Client: The target is a 4'-phosphopantetheinyl transferase superfamily protein from Solirubrobacter, possibly just one domain of it.

Target sequence: MNVLLIEGPDPAALRARARTLGGQSRSYCAPYAVVAFHDGPVGVDIERVVDCDDRFAASITTPSERVPRDAAEIISLWSSKEALAKALGDAVAYDPRRLESPAAWRNGVNGAWHAQALTLPDGFRGWVCWR

Starting minibinder: DIAEEIKKKLEEIKKNPSSADAVDEAKVLAKKLPNSSDLIQQLFRLKRIANAYDEADTDEEKEKLGVKLDELYEKALSLLRKIRKEERRRRRRR

Predicted complex (target, then binder):
Amino acid sequence: MNVLLIEGPDPAALRARARTLGGQSRSYCAPYAVVAFHDGPVGVDIERVVDCDDRFAASITTPSERVPRDAAEIISLWSSKEALAKALGDAVAYDPRRLESPAAWRNGVNGAWHAQALTLPDGFRGWVCWR
Amino acid sequence: DIAEEIKKKLEEIKKNPSSADAVDEAKVLAKKLPNSSDLIQQLFRLKRIANAYDEADTDEEKEKLGVKLDELYEKALSLLRKIRKEERRRRRRR
Repeated sequence: MNVLLIEGPDPAALRARARTLGGQSRSYCAPYAVVAFHDGPVGVDIERVVDCDDRFAASITTPSERVPRDAAEIISLWSSKEALAKALGDAVAYDPRRLESPAAWRNGVNGAWHAQALTLPDGFRGWVCWR
Repeated sequence: DIAEEIKKKLEEIKKNPSSADAVDEAKVLAKKLPNSSDLIQQLFRLKRIANAYDEADTDEEKEKLGVKLDELYEKALSLLRKIRKEERRRRRRR
């Protein structure tokens, strides 16, 4: 499993470049794109950190998860669930209140599943999940 | 008018899903509005469907995602109208 970060000022060109790389999962957050390569299920996500209130933070946590208060932590939690949902094939319909964040997995592993926070420029958070 | 700027960004996304960066701009603008958490959550979902639409391989999948995109667009507009109505009420009470 490998993830590439690419950068470009024109969103359409950035998407074309990301598609040309031939990865199995892609995510965009201008001026960046992330592309994941894996032989098997994989999902990748990148998000810009924005301030979110406690209602939003609660709306993306399960009853057993601690509700994050810091903007970067809130967006990281959201991104981790988006990446996992993509890897599971259900990114459109999943409910973040019923999906445990892979950030809680010991050593980034849960059975055959792996998860990792991406190393990204300041102001961005992202995750990759694969099997 | 922040709400009007957000509406323009939503219209860009509806016309051209490849403009999903307009969603990121809309999120930044939405944070400047009070009680915008539901709208911001909706904007995260809208971005995801718009990106999936842009990357879909078949006309069948694009059509399904287009229906979902329209649903999310209308829900985002509804939430934005609710925020604008609340803002007008607060200003009149002052």

Consultant: The structures and binding effects here are a prediction model's presumably sensible guesses, and none has been measured.

Client: What does D21I/S37E/K68R do to the starting design, our template?

Consultant: It is predicted to bind worse. On the binder's second helix, Ile21 keeps the contact with target Pro11 and adds Ala30. But on the third helix, Glu37 brings a negative charge near target Asp53, and on the fourth, Arg68 loosens the lysine's contact with target Val92. Either could outweigh the extra packing.

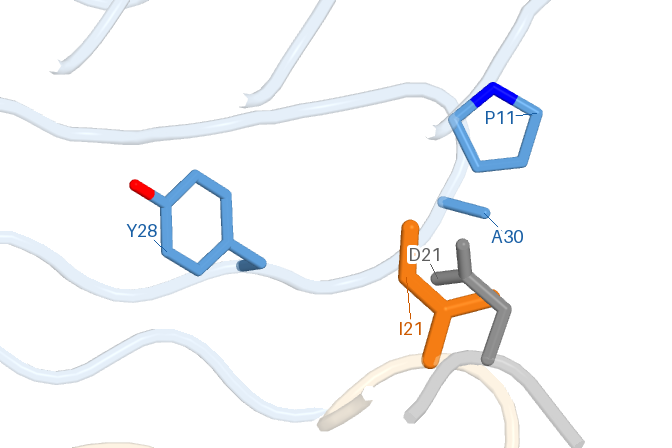
D21I near target Pro11, Tyr28 and Ala30, with the old side chain gray, the new one orange and target residues blue. The close-ups each come from a single predicted structure, whose polar contacts are dashed; some don't hold up in repeat predictions, and the text doesn't count them.

Client: How about D24N/R48H/E55K?

Consultant: That comes out behind in the prediction. Binder Asn24 gains a hydrogen bond to the backbone of target Tyr28, but His48 offers target Glu82 a hydrogen bond where arginine made a salt bridge. Lys55 also gives up the packing against target Arg26, plausibly because two positive side chains make poor neighbors.

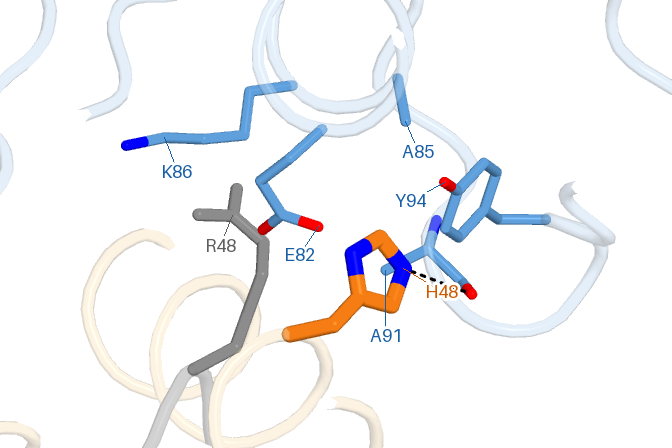
R48H with target Glu82, Ala91 and Tyr94.

Client: And S18Q/F44L/N51H?

Consultant: A predicted loss. Binder Phe44 lies against a hydrophobic patch formed by target Phe56, Ile75 and Trp78, and the smaller leucine no longer reaches Ile75. That may cost more than is gained from Gln18's backbone hydrogen bond with target Arg15 and His51's packing on target Tyr28.

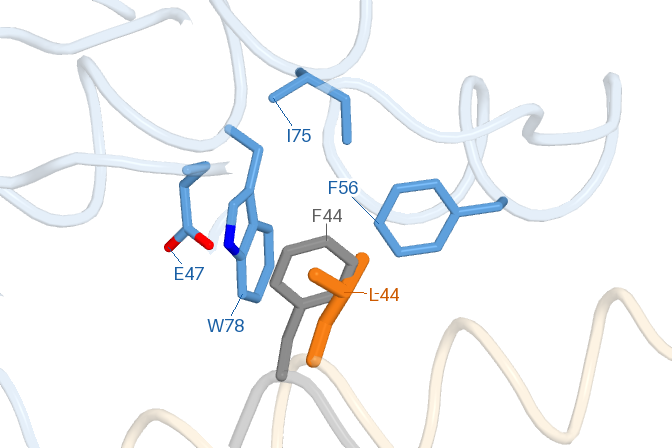
F44L beside target Phe56, Ile75 and Trp78.

Client: What happens with K27I/K47R/I49D?

Consultant: It is less likely to bind, by the model. Binder Lys27 and Lys47 both form salt bridges with target Glu47. Ile27 cannot, while Arg47 keeps its bridge but drops a hydrogen bond to the backbone of target Tyr28. Asp49 is also a poor substitute for isoleucine against the nonpolar target Val92.

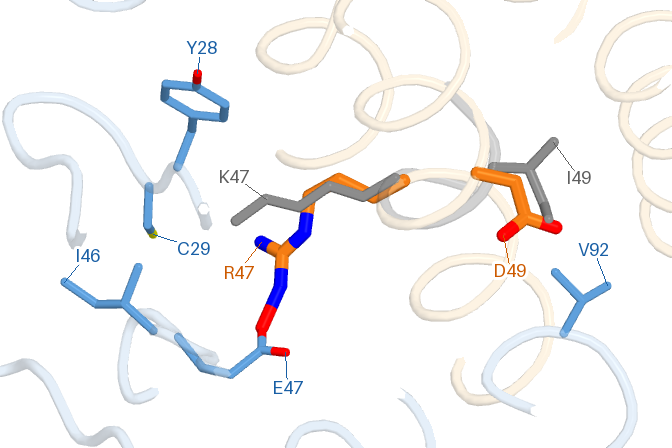
K47R and I49D with target Tyr28, Glu47 and Val92.

Client: What about K27Y/I49Y/E55M?

Consultant: These are predicted to destabilize the complex. Binder Tyr27 trades the bridge to target Glu47 for packing on Val50, Tyr49 stays on target Val92, and Met55 spreads across target Arg15, Arg26 and Tyr28. The binder shifts, gaining hydrogen bonds to target Ser59 but losing contacts with Pro11, Ala91 and the Tyr28 backbone, which may offset the new packing.

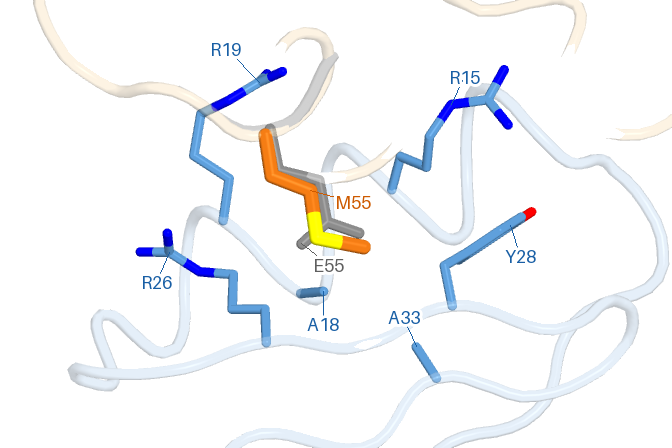
E55M near target Arg15, Arg26 and Tyr28, with the old binder laid onto the new pose.

Client: What does D21S/N51E/K85E give?

Consultant: Essentially no predicted change, so the template stays. Where asparagine only grazed the target, binder Glu51 hydrogen-bonds to target Ser27 and the Tyr28 backbone and forms a salt bridge with Lys86. It also sits near target Asp45, whose like charge may cancel some benefit. Binder Ser21 still touches target Pro11, and position 85 has no stable contact either way.

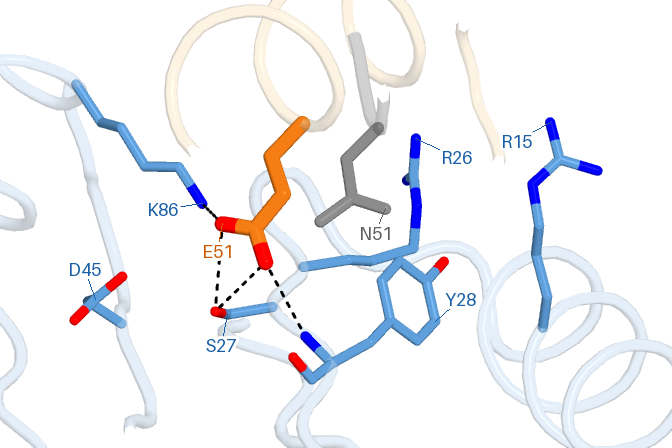
N51E among target Ser27, Tyr28, Asp45 and Lys86.

Client: And S37T/D38S/F44V?

Consultant: A large predicted loss, and the model cannot place the binder reliably. There are no new contacts to interpret, but Ser38 lacks the charge that paired with target Arg55, and Val44 is much smaller than the ring that covered the hydrophobic patch.

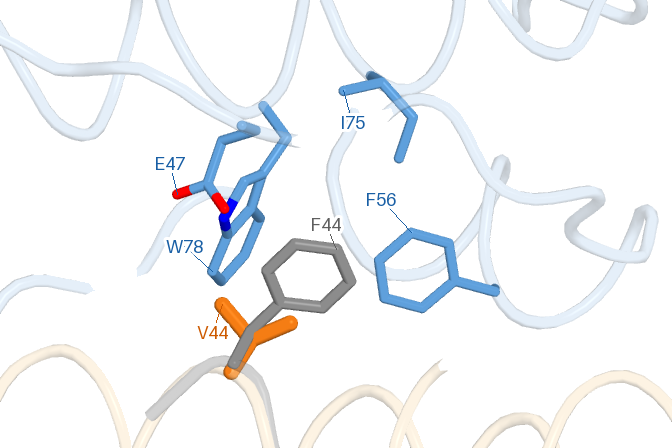
F44V near target Phe56, Ile75 and Trp78, with the variant laid onto the earlier design's pose.

Client: How does D24L/Q41T/F44W fare?

Consultant: It is predicted to bind worse. Binder Trp44 touches the same three patch residues as phenylalanine, and Leu24 picks up target Arg48. However, the shorter Thr41 scarcely reaches target Phe56, and binder Lys47 loses its hydrogen bond to the target Tyr28 backbone. The tryptophan alone cannot be blamed.

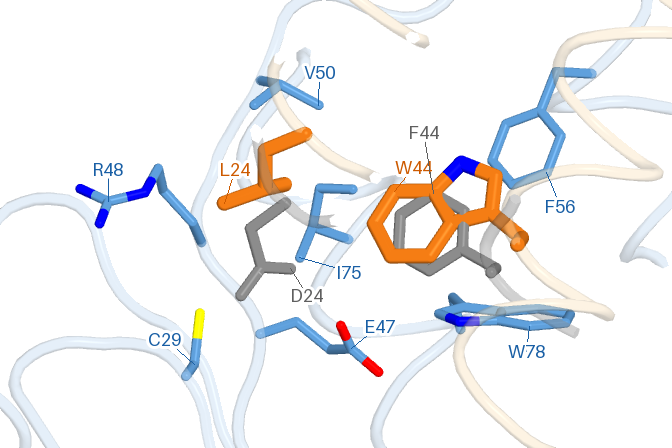
F44W and D24L with target Arg48, Phe56, Ile75 and Trp78.

Client: What about K31R/Q41R/E55R?

Consultant: The prediction puts it behind. Binder Arg31 loses the lysine's hydrogen bond to the backbone of target Asp51, and Arg55 brings positive charge near target Lys86. Arg41 keeps target Phe56 and adds Ser59, apparently too little to compensate.

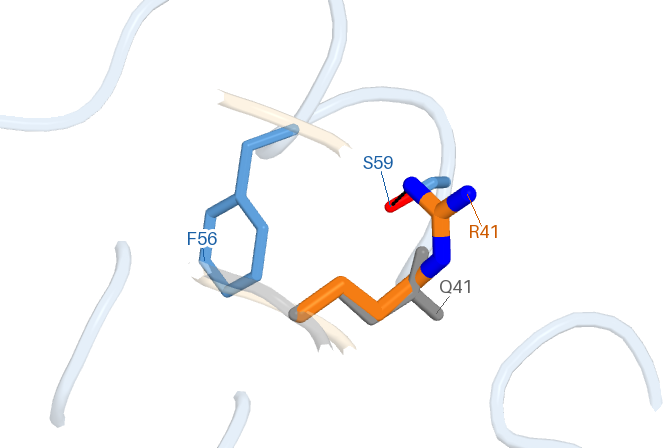
Q41R beside target Phe56 and Ser59.

Client: And D21V/D24M/S37Q?

Consultant: Much less likely to bind, by the model, which finds no trustworthy arrangement for the pair. Binder Asp21 rested on target Pro11, while Asp24 and Ser37 only brushed the target, so the old contacts don't explain a drop this large.

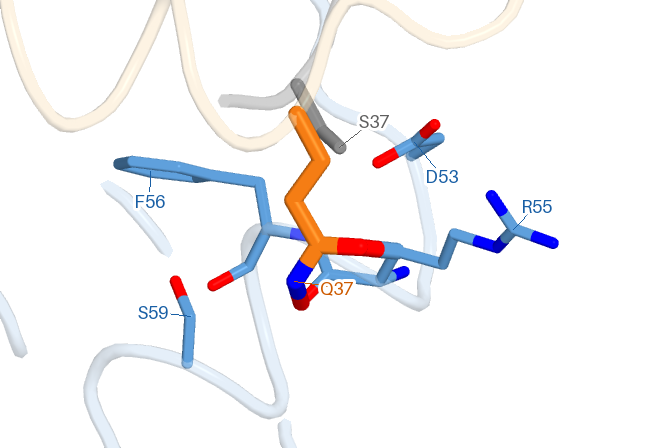
S37Q near target Asp53, Arg55 and Phe56.

Client: What comes of D38Y/R48W/K68W?

Consultant: They are predicted to destabilize the complex severely, leaving its geometry uncertain. Bulky aromatics replace the binder's charged partners for target Arg55 and Glu82, as well as the lysine against target Val92. Lost salt bridges and crowding are both plausible causes.

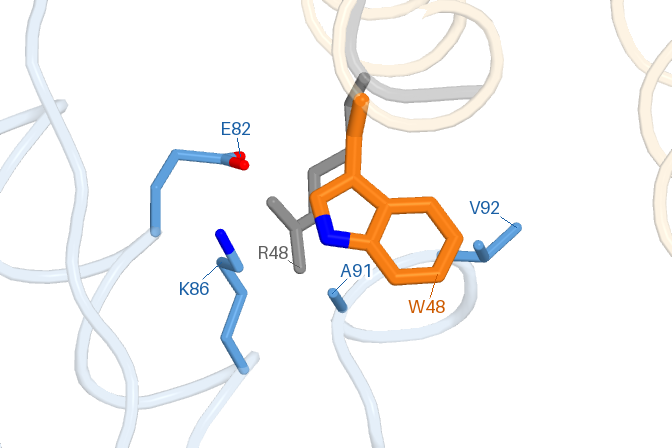
R48W near target Glu82, Lys86, Ala91 and Val92.

Client: How about Q41L/N51E/E55Q?

Consultant: A large predicted gain, and this becomes the template. Binder Leu41 extends the contact from target Phe56 to Trp78, putting a nonpolar side chain against both rings. Glu51 again engages target Ser27, Tyr28 and Lys86. Gln55 keeps packing on target Arg26, hydrogen-bonds to its backbone and adds Ser25. Since Glu51 also appeared in a neutral round, its companions probably matter, but their shares cannot be separated.

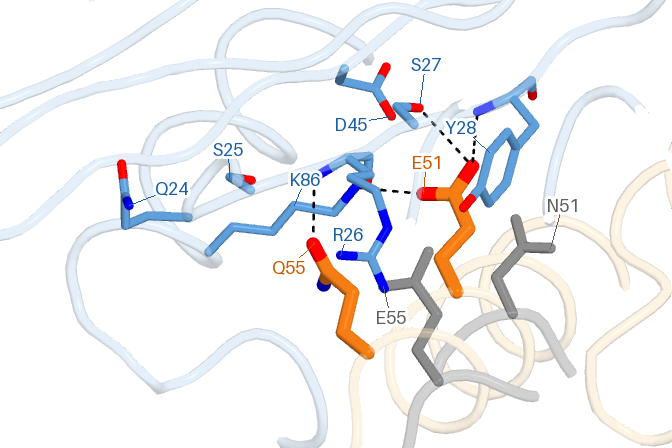
N51E and E55Q with target Ser25, Arg26, Ser27, Tyr28 and Lys86.

Client: On that template, what does S19Y/D21Y/F44V do?

Consultant: It comes out far behind in the prediction. Binder Tyr19 finds no lasting partner, and Tyr21 forfeits the salt bridge that aspartate makes with target Arg15 in this template. Val44 touches target Trp78 and Glu82 but leaves Phe56 and Ile75. The binder shifts and Leu41 loses target Trp78, suggesting that the phenylalanine helps seat the helix.

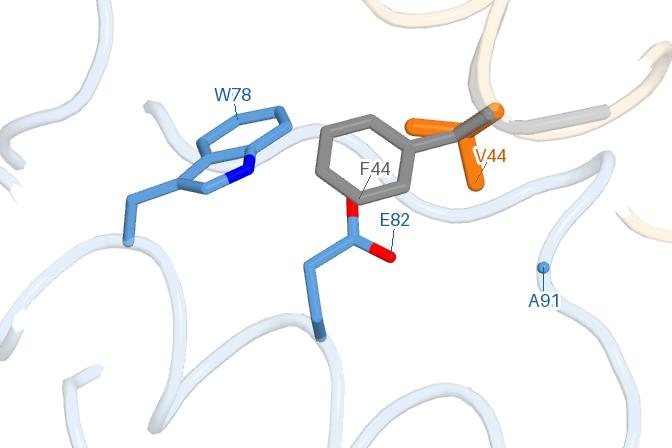
F44V near target Trp78, Glu82 and Ala91, with the old binder laid onto the new pose.

Client: And L41K/R48K/E51D?

Consultant: It is predicted to bind much worse. Binder Lys41 loses target Trp78, and Lys48 loses the salt bridge to target Glu82 and the packing on Tyr94. The shorter Asp51 retains target Ser27 but misses Lys86 and the Tyr28 backbone, while staying near Asp45. Keeping the charge at 48 and 51 seems insufficient without the reach.

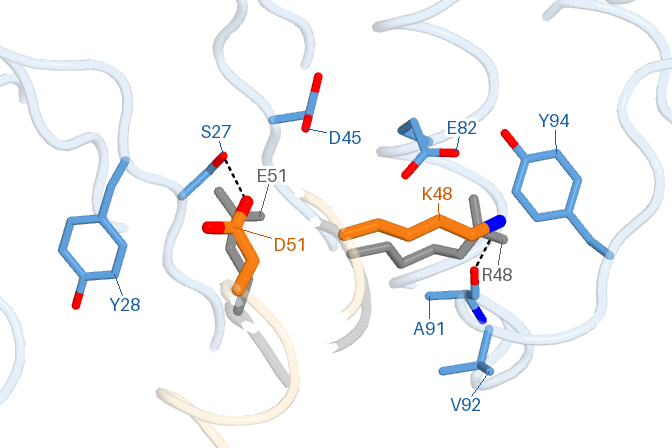
R48K and E51D with target Ser27, Tyr28, Asp45, Glu82 and Tyr94.

Client: What about D24T/F44M/D54E?

Consultant: The predicted loss is large. Binder Thr24 removes a like charge near target Glu47, but Met44 loses target Ile75 and Glu47. Glu54 keeps the salt bridges to target Arg19 and Arg26, yet drops aspartate's hydrogen bonds with Tyr28 and Arg26. Binder Lys47 gains target Ser27 and Asp45, while Ile49 leaves target Val92. Here a longer acid may fit less well.

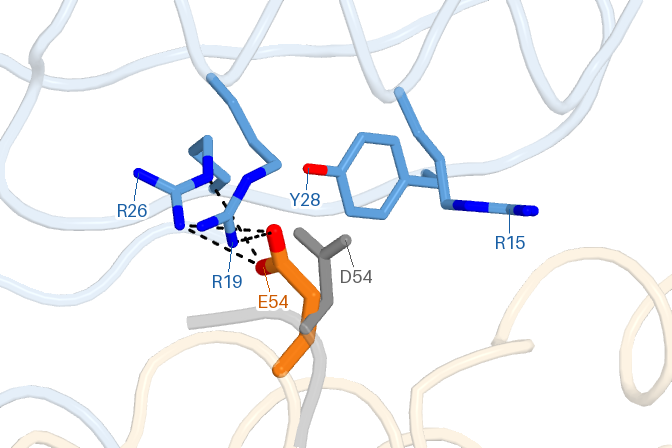
D54E among target Arg19, Arg26 and Tyr28.

Client: How does S18N/L41F/F44L do?

Consultant: By the model, it is far less likely to bind. Binder Asn18 preserves the backbone hydrogen bond with target Arg15, and Phe41 adds target Ile60 and Pro96, but Leu44 again misses target Ile75. A ring at 41 apparently does not replace one at 44.

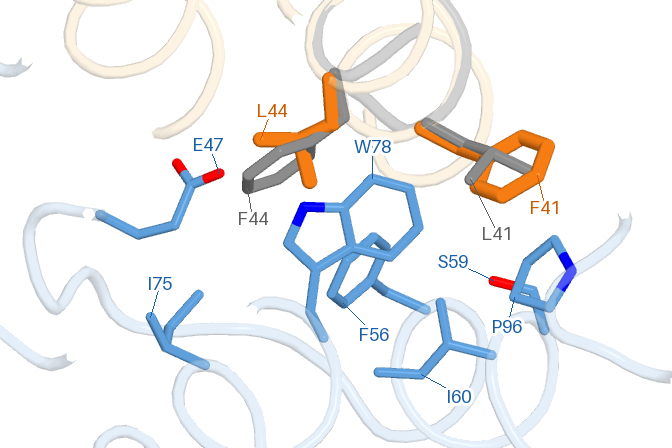
L41F and F44L with target Phe56, Ile60, Ile75, Trp78 and Pro96.

Client: And K31S/I40K/Q42T?

Consultant: These are predicted to stabilize the complex, and all are carried into the template. Binder Ser31 hydrogen-bonds to the backbone of target Asp51, a residue Lys31 only grazed in the previous template. Lys40 bonds to that backbone too, while its carbon chain keeps isoleucine's contact with target Phe56. Thr42 stays clear of the target, and binder Arg45 gains a hydrogen bond to the target Tyr94 backbone. The added bonds plausibly explain the gain.

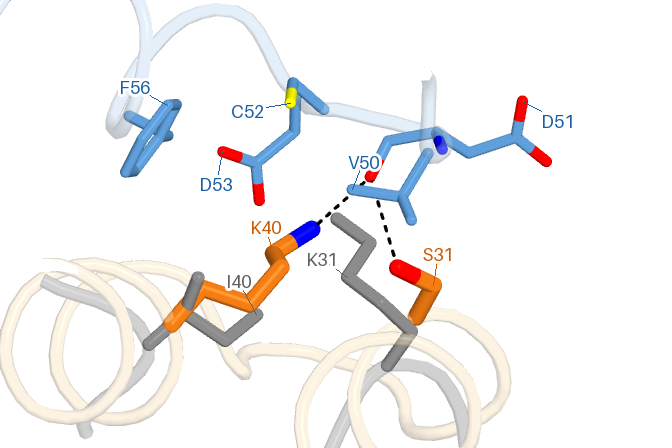
I40K and K31S beside target Asp51 and Phe56.

Client: What does K8Q/R45F/R88E do?

Consultant: It comes out about level in the prediction, so the template is unchanged. Binder Phe45 swaps the hydrogen bond to target Tyr94 for packing on Trp78 and Pro96, perhaps an even trade. Binder positions 8 and 88 have no consistent target contact before or after.

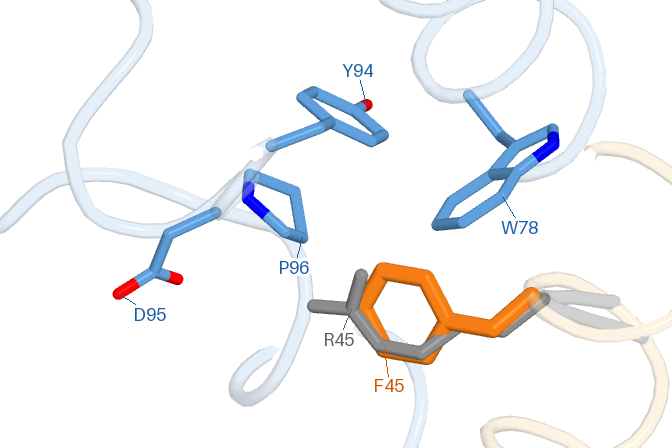
R45F near target Trp78, Tyr94 and Pro96.

Client: Which design is best overall, and what does this target want?

Consultant: The best carries K31S/I40K/Q41L/Q42T/N51E/E55Q. It is predicted to bind far better than the start, with a confidently modelled interface.

Final sequence: DIAEEIKKKLEEIKKNPSSADAVDEAKVLASKLPNSSDLKLTLFRLKRIAEAYDQADTDEEKEKLGVKLDELYEKALSLLRKIRKEERRRRRRR

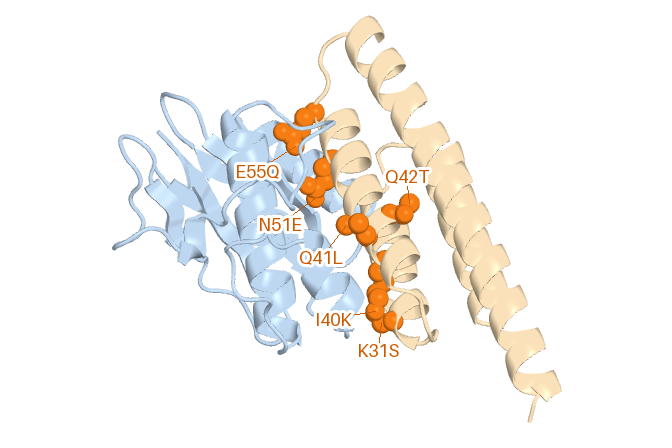
The whole final complex, with the target pale blue, the binder pale orange and side chains that differ from the start as orange spheres.

Consultant: The binder's third helix carries most of the interface, though substitutions always came in groups, so single-position preferences are inferences. The predictions favor a hydrophobic center, with binder Phe44 on target Phe56, Ile75 and Trp78, Leu41 beside it, and Ile49 on target Val92.

Around that center, they favor charges of the right length: binder Lys27 and Lys47 for target Glu47, Arg48 for target Glu82, Glu51 for target Lys86, and aspartates at 21, 38 and 54 for the target's arginines. Binder Ser31, Lys40 and Gln55 supply hydrogen bonds to the target's backbone, while position 45 appears to accept arginine or phenylalanine.

The predictions argue against replacing binder Phe44, especially with something smaller, and against removing those salt bridges. They also disfavor positive charge at binder position 55, an acid at 37 or 49, and seemingly conservative swaps at 48, 51 and 54 that keep the charge but change the reach.